Redesigning a minibinder against a gamma-glutamylcyclotransferase family protein

The target, a gamma-glutamylcyclotransferase family protein from unclassified Planctomycetaceae: MTDVESIFVYGSLRTGMPQHSLLAGARFLGETLTLAEFTLFDTGEWPAAITGGKTAITGEVYAVPKDRLVEIDRYERHPSFFRRTQVMLADRRSAWMWIYVAQIQPHWRSLDCGCWQMT

The starting design, a 91-residue minibinder: MEKTITLSGKTFRFTFYNIESDEEADRLLKEVEEEYEKSKEKMKDKKAAKVGEIKLEDETFRVFHAYRPNGSPKLVINSKERGAAILALEQ

Co-folded model of the target and the binder:
């Protein structure tokens, strides 16, 4: 348990979401918020968080081994689609978060609540 | 800072972020309880919705009702002006 990283997940990796199995065996560290410095989009299939806005995003924190970061990076297509970025959470913890850095599509809806749910 | 309160028969654990005074937190909780009561019918009809706004000392807080993946309710309250926020999770 000595080589773990904290990650913050706000989409399909959360508890009860389709890709949560990628976090199998990870220690759940609770739900929290980012700082209010993002915009969250619903793309219709998955959420995309970008920097630059006033939305605090809700999500889950996990402790994962460093090699799990590589698996998640691959799933998120880091660094060109999502970019793994160290962020400060509202509870003052640091965590890795996958921030969308590719092209934003005009039909995406912003989620002012900071909460993404599958439809 | 954490506080436990009951809203409409459901017990929530409120966690306060960037709200450093117990007095401010207590005033905000009173306003959240009142706003929740006024808006509870809207909460029943939507998966996630802004349910109201609270003004406290020239700061505006937006109140959102949403659901966790397991179907239990949560509240997110955040400030338009600072990064202050409340996450309320049903126990």

The site on the target combined strand residues, including Glu31, Thr32, Leu33 and Thr58, with loops carrying Arg14, Ala90, Asp91 and the stretch from Leu111 to Thr119. Structures and outcomes alike were computed rather than measured, with each mutation's effect inferred from a predicted interface. Every variant was built from and compared with the parent sequence, meaning the best design up to that point. The first parent, the starting design, could not be placed on the target with confidence.

1. Once K74E was made, the binder was predicted to grip the target more loosely than the parent sequence did. The mutation reversed a charge on the binder's fifth strand, but neither version had a reliable pose from which to explain the loss.

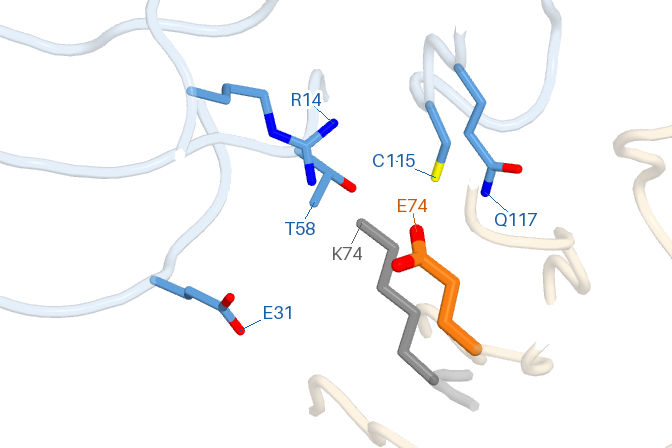
K74E, with the old side chain in gray, the new one in orange, and target residues including Arg14, Glu31 and Thr58 in blue. These views use one predicted model apiece and draw its polar contacts as dashes; the description keeps to bonds found in a majority of the models.

2. Carrying Y17N+N70D+L87H, the binder formed a weaker predicted interaction than its parent. It traded an aromatic ring and a leucine for more polar groups and gained a negative charge in a loop. Its placement remained uncertain, and the starting design stayed.

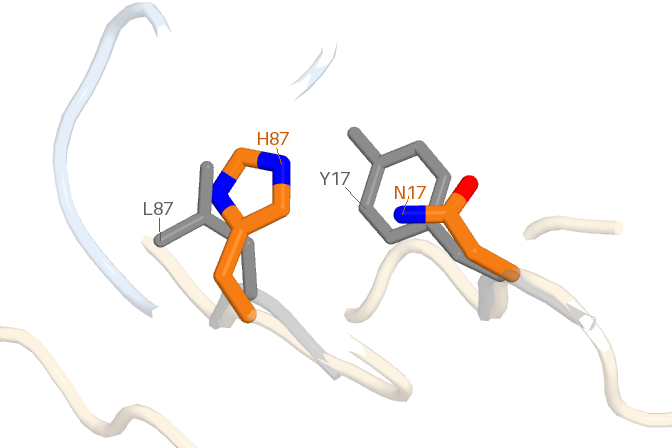
Y17N and L87H, with the old binder laid onto the new pose and no target residue near enough to draw.

3. With A48N, the target was expected to be held more tightly. A defined pose appeared, in which Asn48, on the binder's third strand, rested against target Cys113 and hydrogen-bonded to the backbone of target Cys115, while its own backbone bonded to target Gln117. An amide can pair with exposed backbone as alanine's methyl cannot, which probably helped settle the complex. This variant became the parent.

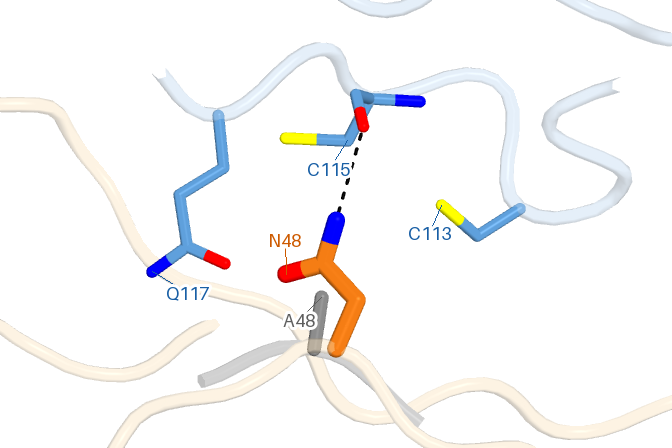
A48N with target Cys113, Cys115 and Gln117.

4. After I5V+P73A+L89V, the modelled grip was looser than the parent's. Binder Leu89 had lain against target Glu31, which the shorter valine only grazed, and binder Lys74 lost its packing against target Thr58 and Cys115. Binder positions 5 and 73 had no lasting contact in either form, though they may have acted through the fold.

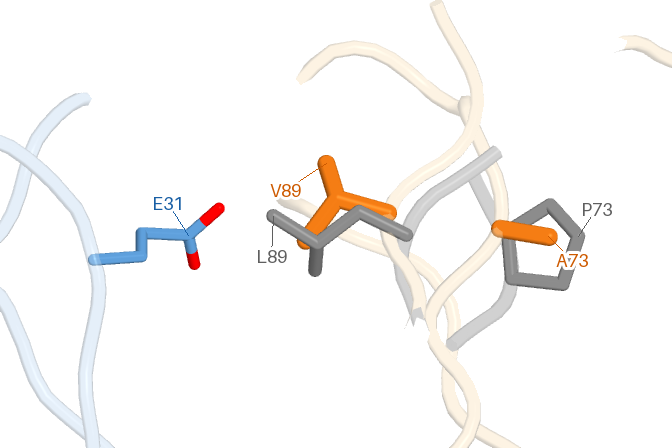
L89V and P73A with target Glu31.

5. The variant bearing F64M+I86L had a weaker computed interaction than the parent sequence, and no dependable pose. Phe64, on the binder's fourth strand, had covered target Asp112 and Cys113, whereas binder Ile86 only brushed target Leu33. Exchanging a flat ring for a flexible chain seemed the likelier cause, though it was not tested alone.

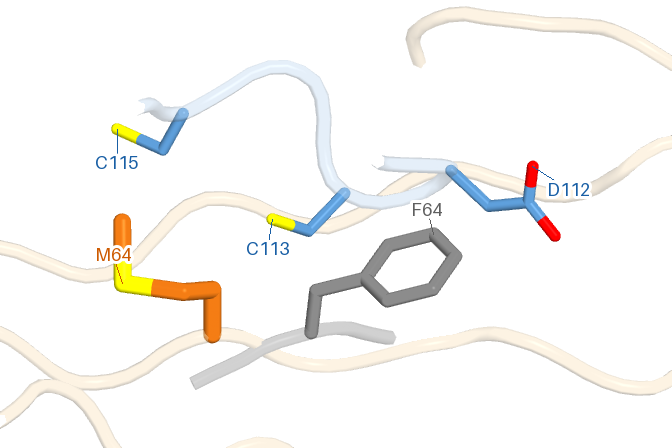
F64M with target Asp112, Cys113 and Cys115.

6. With R68Y+G83F, the target was predicted to be held far more weakly. Binder Arg68 had formed a salt bridge with target Glu31, which neutral tyrosine could not reproduce. Phenylalanine also added bulk to a binder loop where glycine had skimmed target Ala36. Either change could have explained why the pose became uncertain.

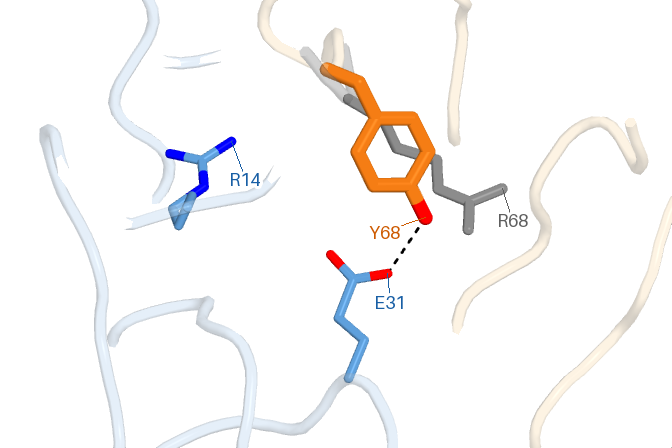
R68Y with target Arg14 and Glu31.

7. Once F64L+R68Q was introduced, the binder was expected to grip much more loosely than its parent. Its fourth strand gave up both the ring against target Asp112 and Cys113 and the positive charge facing target Glu31. No clear placement survived, and the two effects could not be separated.

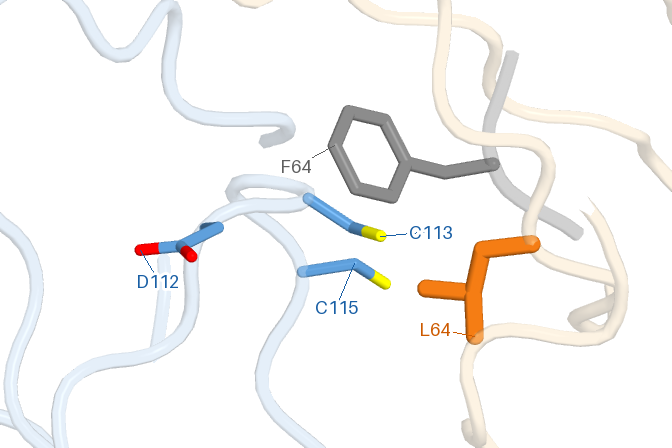
F64L with target Asp112, Cys113 and Cys115.

8. Carrying Y17F+I54V, the binder formed a stronger predicted interaction than the parent sequence. Its loop residue 17 lost a hydrogen bond to target Thr32 but stayed against target Leu33, Ala90 and Asp91, suggesting that the ring mattered more than the hydroxyl. Binder residue 54 made no consistent contact, although it could have contributed indirectly. Both mutations were kept.

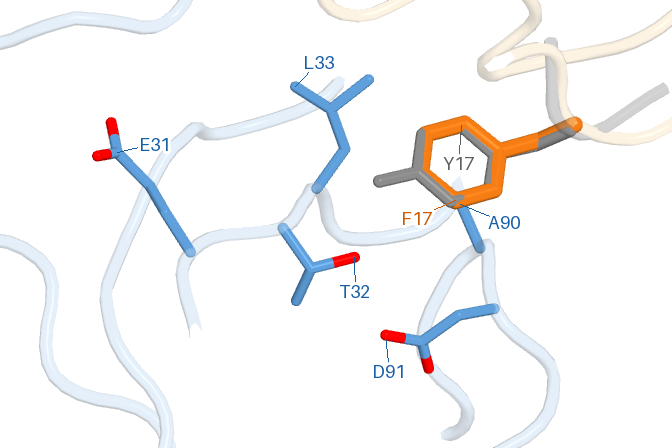
Y17F with target Glu31, Thr32, Leu33, Ala90 and Asp91.

9. With F17M+A84L, the modelled hold on the target was far weaker. Binder Phe17 and Ala84 had both touched target Leu33, and the variant could no longer be placed reliably. Removing the ring may have cost packing, while leucine may have crowded a space that suited alanine.

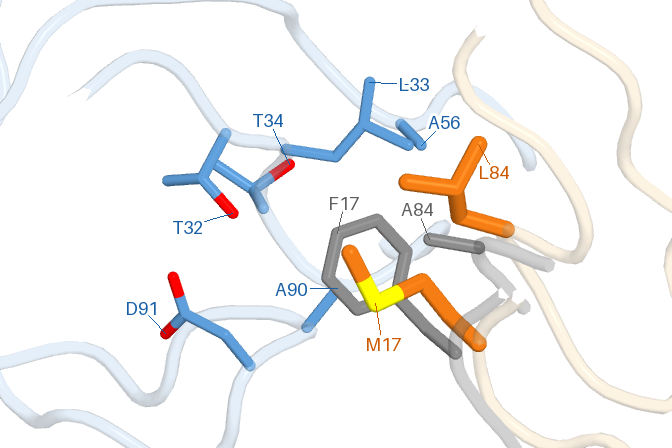
F17M+A84L laid onto the earlier design's pose, with target residues including Leu33, Ala90 and Asp91.

10. After F17L+I86S, the binder was predicted to grip more loosely than its parent. Its Leu17 reached target Ala90 but not Leu33 or Asp91, and binder Pro69 came away from target Arg14. Binder Ser86 kept a marginal contact with target Leu33. The reduced coverage suggested that position 17 benefited from the breadth of a ring, though the serine may have shared the blame.

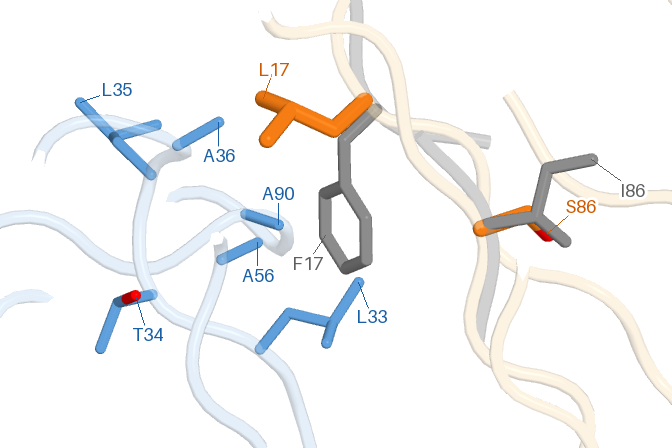
F17L+I86S, with the old binder laid onto the new pose and target residues including Leu33 and Ala90.

11. Bearing N48V+R68Y, the binder had a much weaker computed interaction than the parent sequence, and its pose became doubtful. Valine had no amide to offer the backbone of target Cys115, and tyrosine had no charge for target Glu31, so two polar anchors probably went at once.

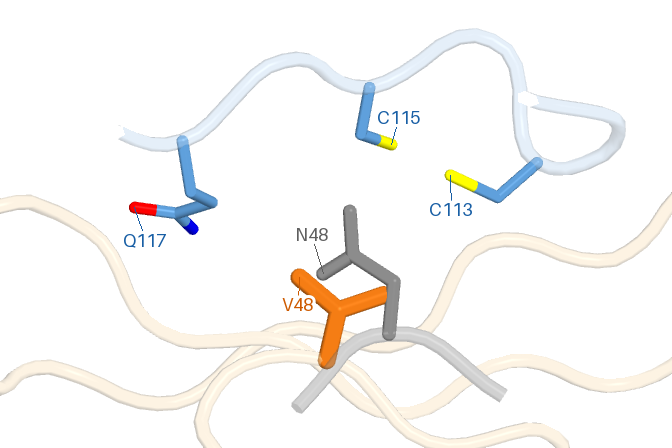
N48V with target Cys113, Cys115 and Gln117.

12. With E57N+N78T, the target was expected to be held far more tightly. Binder residue 57 had no stable contact before or after, and Thr78, on the binder's fifth strand, gained only a light touch on target Ala56. The contacts did not explain so large a gain, although threonine's preference for strands may have steadied the sheet. Both mutations were carried forward.

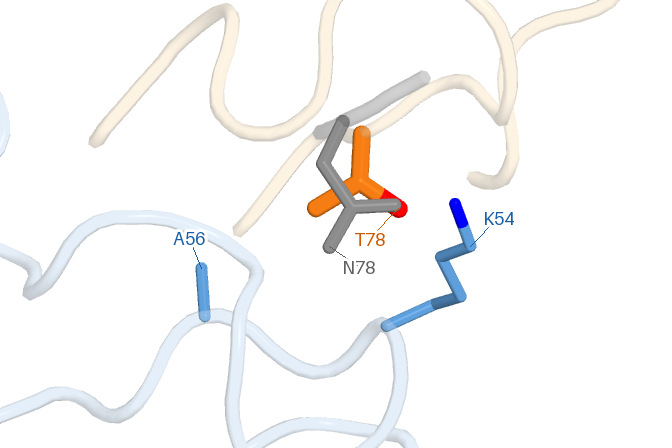
N78T with target Lys54 and Ala56.

13. Once R68E+K74E was made, the predicted grip was far looser than the parent's. Binder Arg68 and Lys74 had each formed a salt bridge with target Glu31. Two glutamates presumably turned that attraction into repulsion, and no trustworthy pose remained.

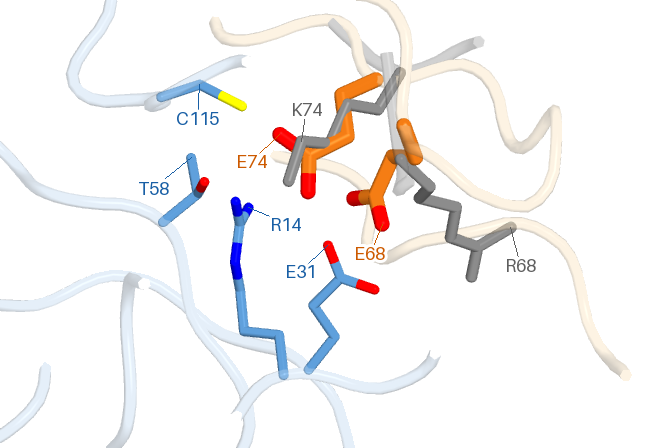
R68E+K74E laid onto the earlier design's pose, with target Arg14, Glu31, Thr58 and Cys115.

14. Carrying I5K+S39N+K74E, the binder formed a stronger modelled interaction than the parent sequence. Like the lysine before it, binder Glu74 hydrogen-bonded to target Thr58 and lay against that residue and target Cys115. The swap removed a positive charge near target Arg14, but replaced the salt bridge to target Glu31 with a pairing of like charges. Binder residues 46 and 48 also lost contact with target Gln117, while binder Ala66 gained packing against target Cys113.

Binder positions 5 and 39 made no steady contact, yet K74E could not be credited on its own, having been unfavorable alone in the starting design. All three mutations entered the parent.

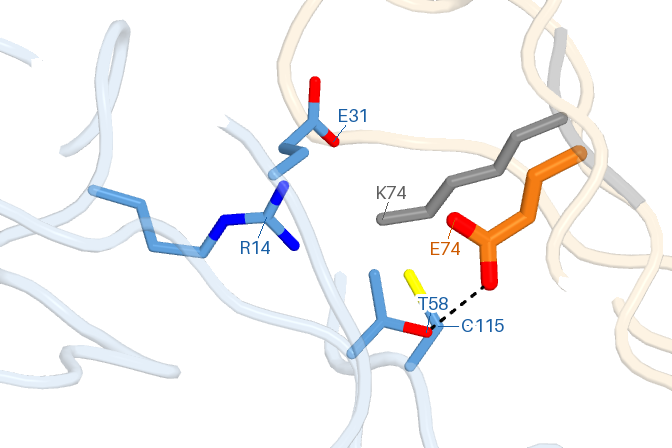
K74E with target Arg14, Glu31, Thr58 and Cys115.

15. With E74M, the target was predicted to be held about equally tightly. Methionine preserved the packing against target Thr58 and Cys115, while shedding both the hydrogen bond and the negative charge near target Glu31. Those changes may have cancelled, or packing may have mattered more than charge in this parent. The binder kept Glu74.

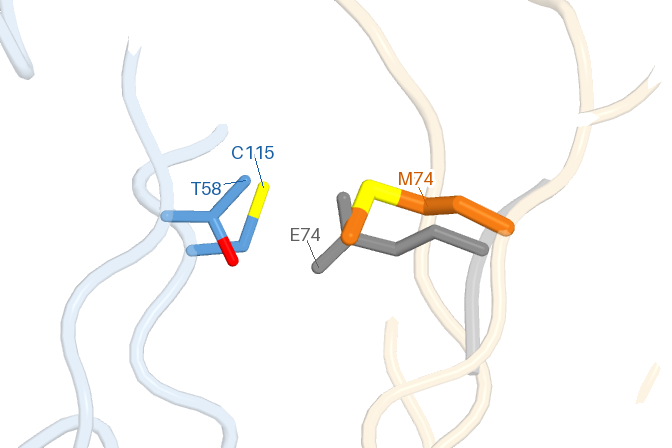
E74M with target Thr58 and Cys115.

16. After R68L, the binder was expected to grip far more loosely than its parent. Leucine still touched target Glu31 but could not form the salt bridge. As a lone mutation, this gave the clearest sign that binder position 68 needed its positive charge, in line with every earlier replacement of that arginine.

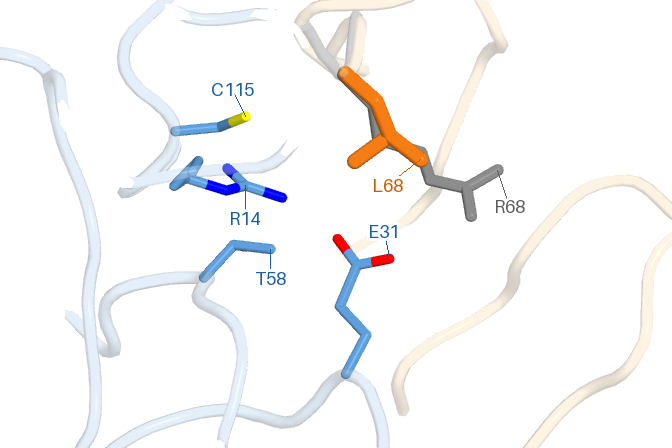
R68L with target Arg14, Glu31, Thr58 and Cys115.

17. Bearing M43I+I86V, the binder had a stronger computed interaction than the parent sequence. Its helix residue 43 had no lasting target contact in either form, and its Val86 grazed target Leu33 as isoleucine had. Binder Asn48 even lost its hydrogen bond to target Cys115, so the contacts left the gain unexplained. Both mutations were kept.

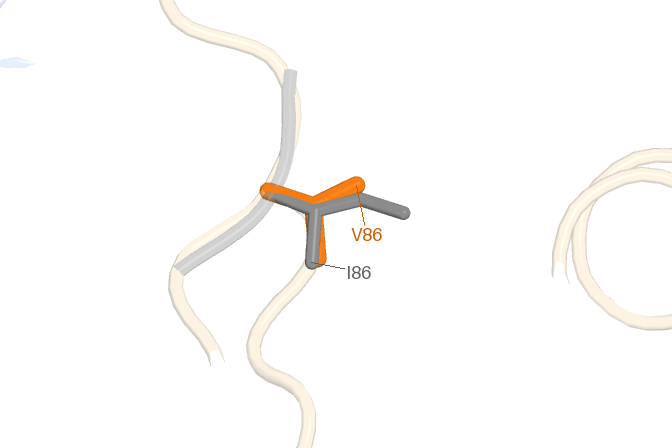
I86V, with no target residue near enough to draw.

That last variant was the best overall, with a confidently modelled interface and far better predicted binding than the starting design.

Its sequence: MEKTKTLSGKTFRFTFFNIESDEEADRLLKEVEEEYEKNKEKIKDKKNAKVGEVKLNDETFRVFHAYRPNGSPELVITSKERGAAVLALEQ

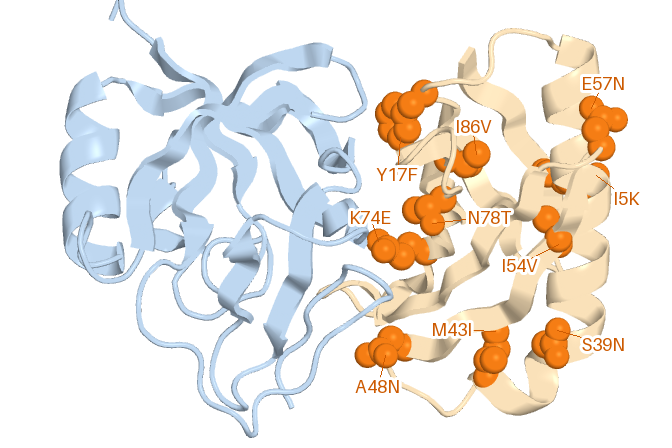
The whole final complex, with the target in pale blue, the binder in pale orange, and side chains that differ from the start as orange spheres.

Against this target, the predictions most clearly favored an arginine at binder position 68, paired with target Glu31. They also appeared to favor aromatic rings at binder position 17, over target Leu33, Ala90 and Asp91, and at binder position 64, over target Asp112 and Cys113, although neither was changed alone. Asparagine was preferred to alanine at binder position 48, where its packing against target Cys113 outlasted its hydrogen bonds.

Nonpolar contacts filled out the interface: binder Val76, Ala84 and Leu87 gathered around target Leu33, binder Leu89 met target Glu31, binder Ala66 faced target Cys113 and Cys115, and binder Pro69 lay against target Arg14 and Met17. Binder position 74 accepted glutamate or methionine, both long enough to reach target Thr58 and Cys115, and its preferred charge seemed to depend on the rest of the sequence.

Above all, the predictions argued against neutralizing or reversing the charge of binder Arg68. Less certainly, since these changes came with others, they disfavored removing either ring, enlarging binder Gly83 or Ala84, and shortening binder Leu89.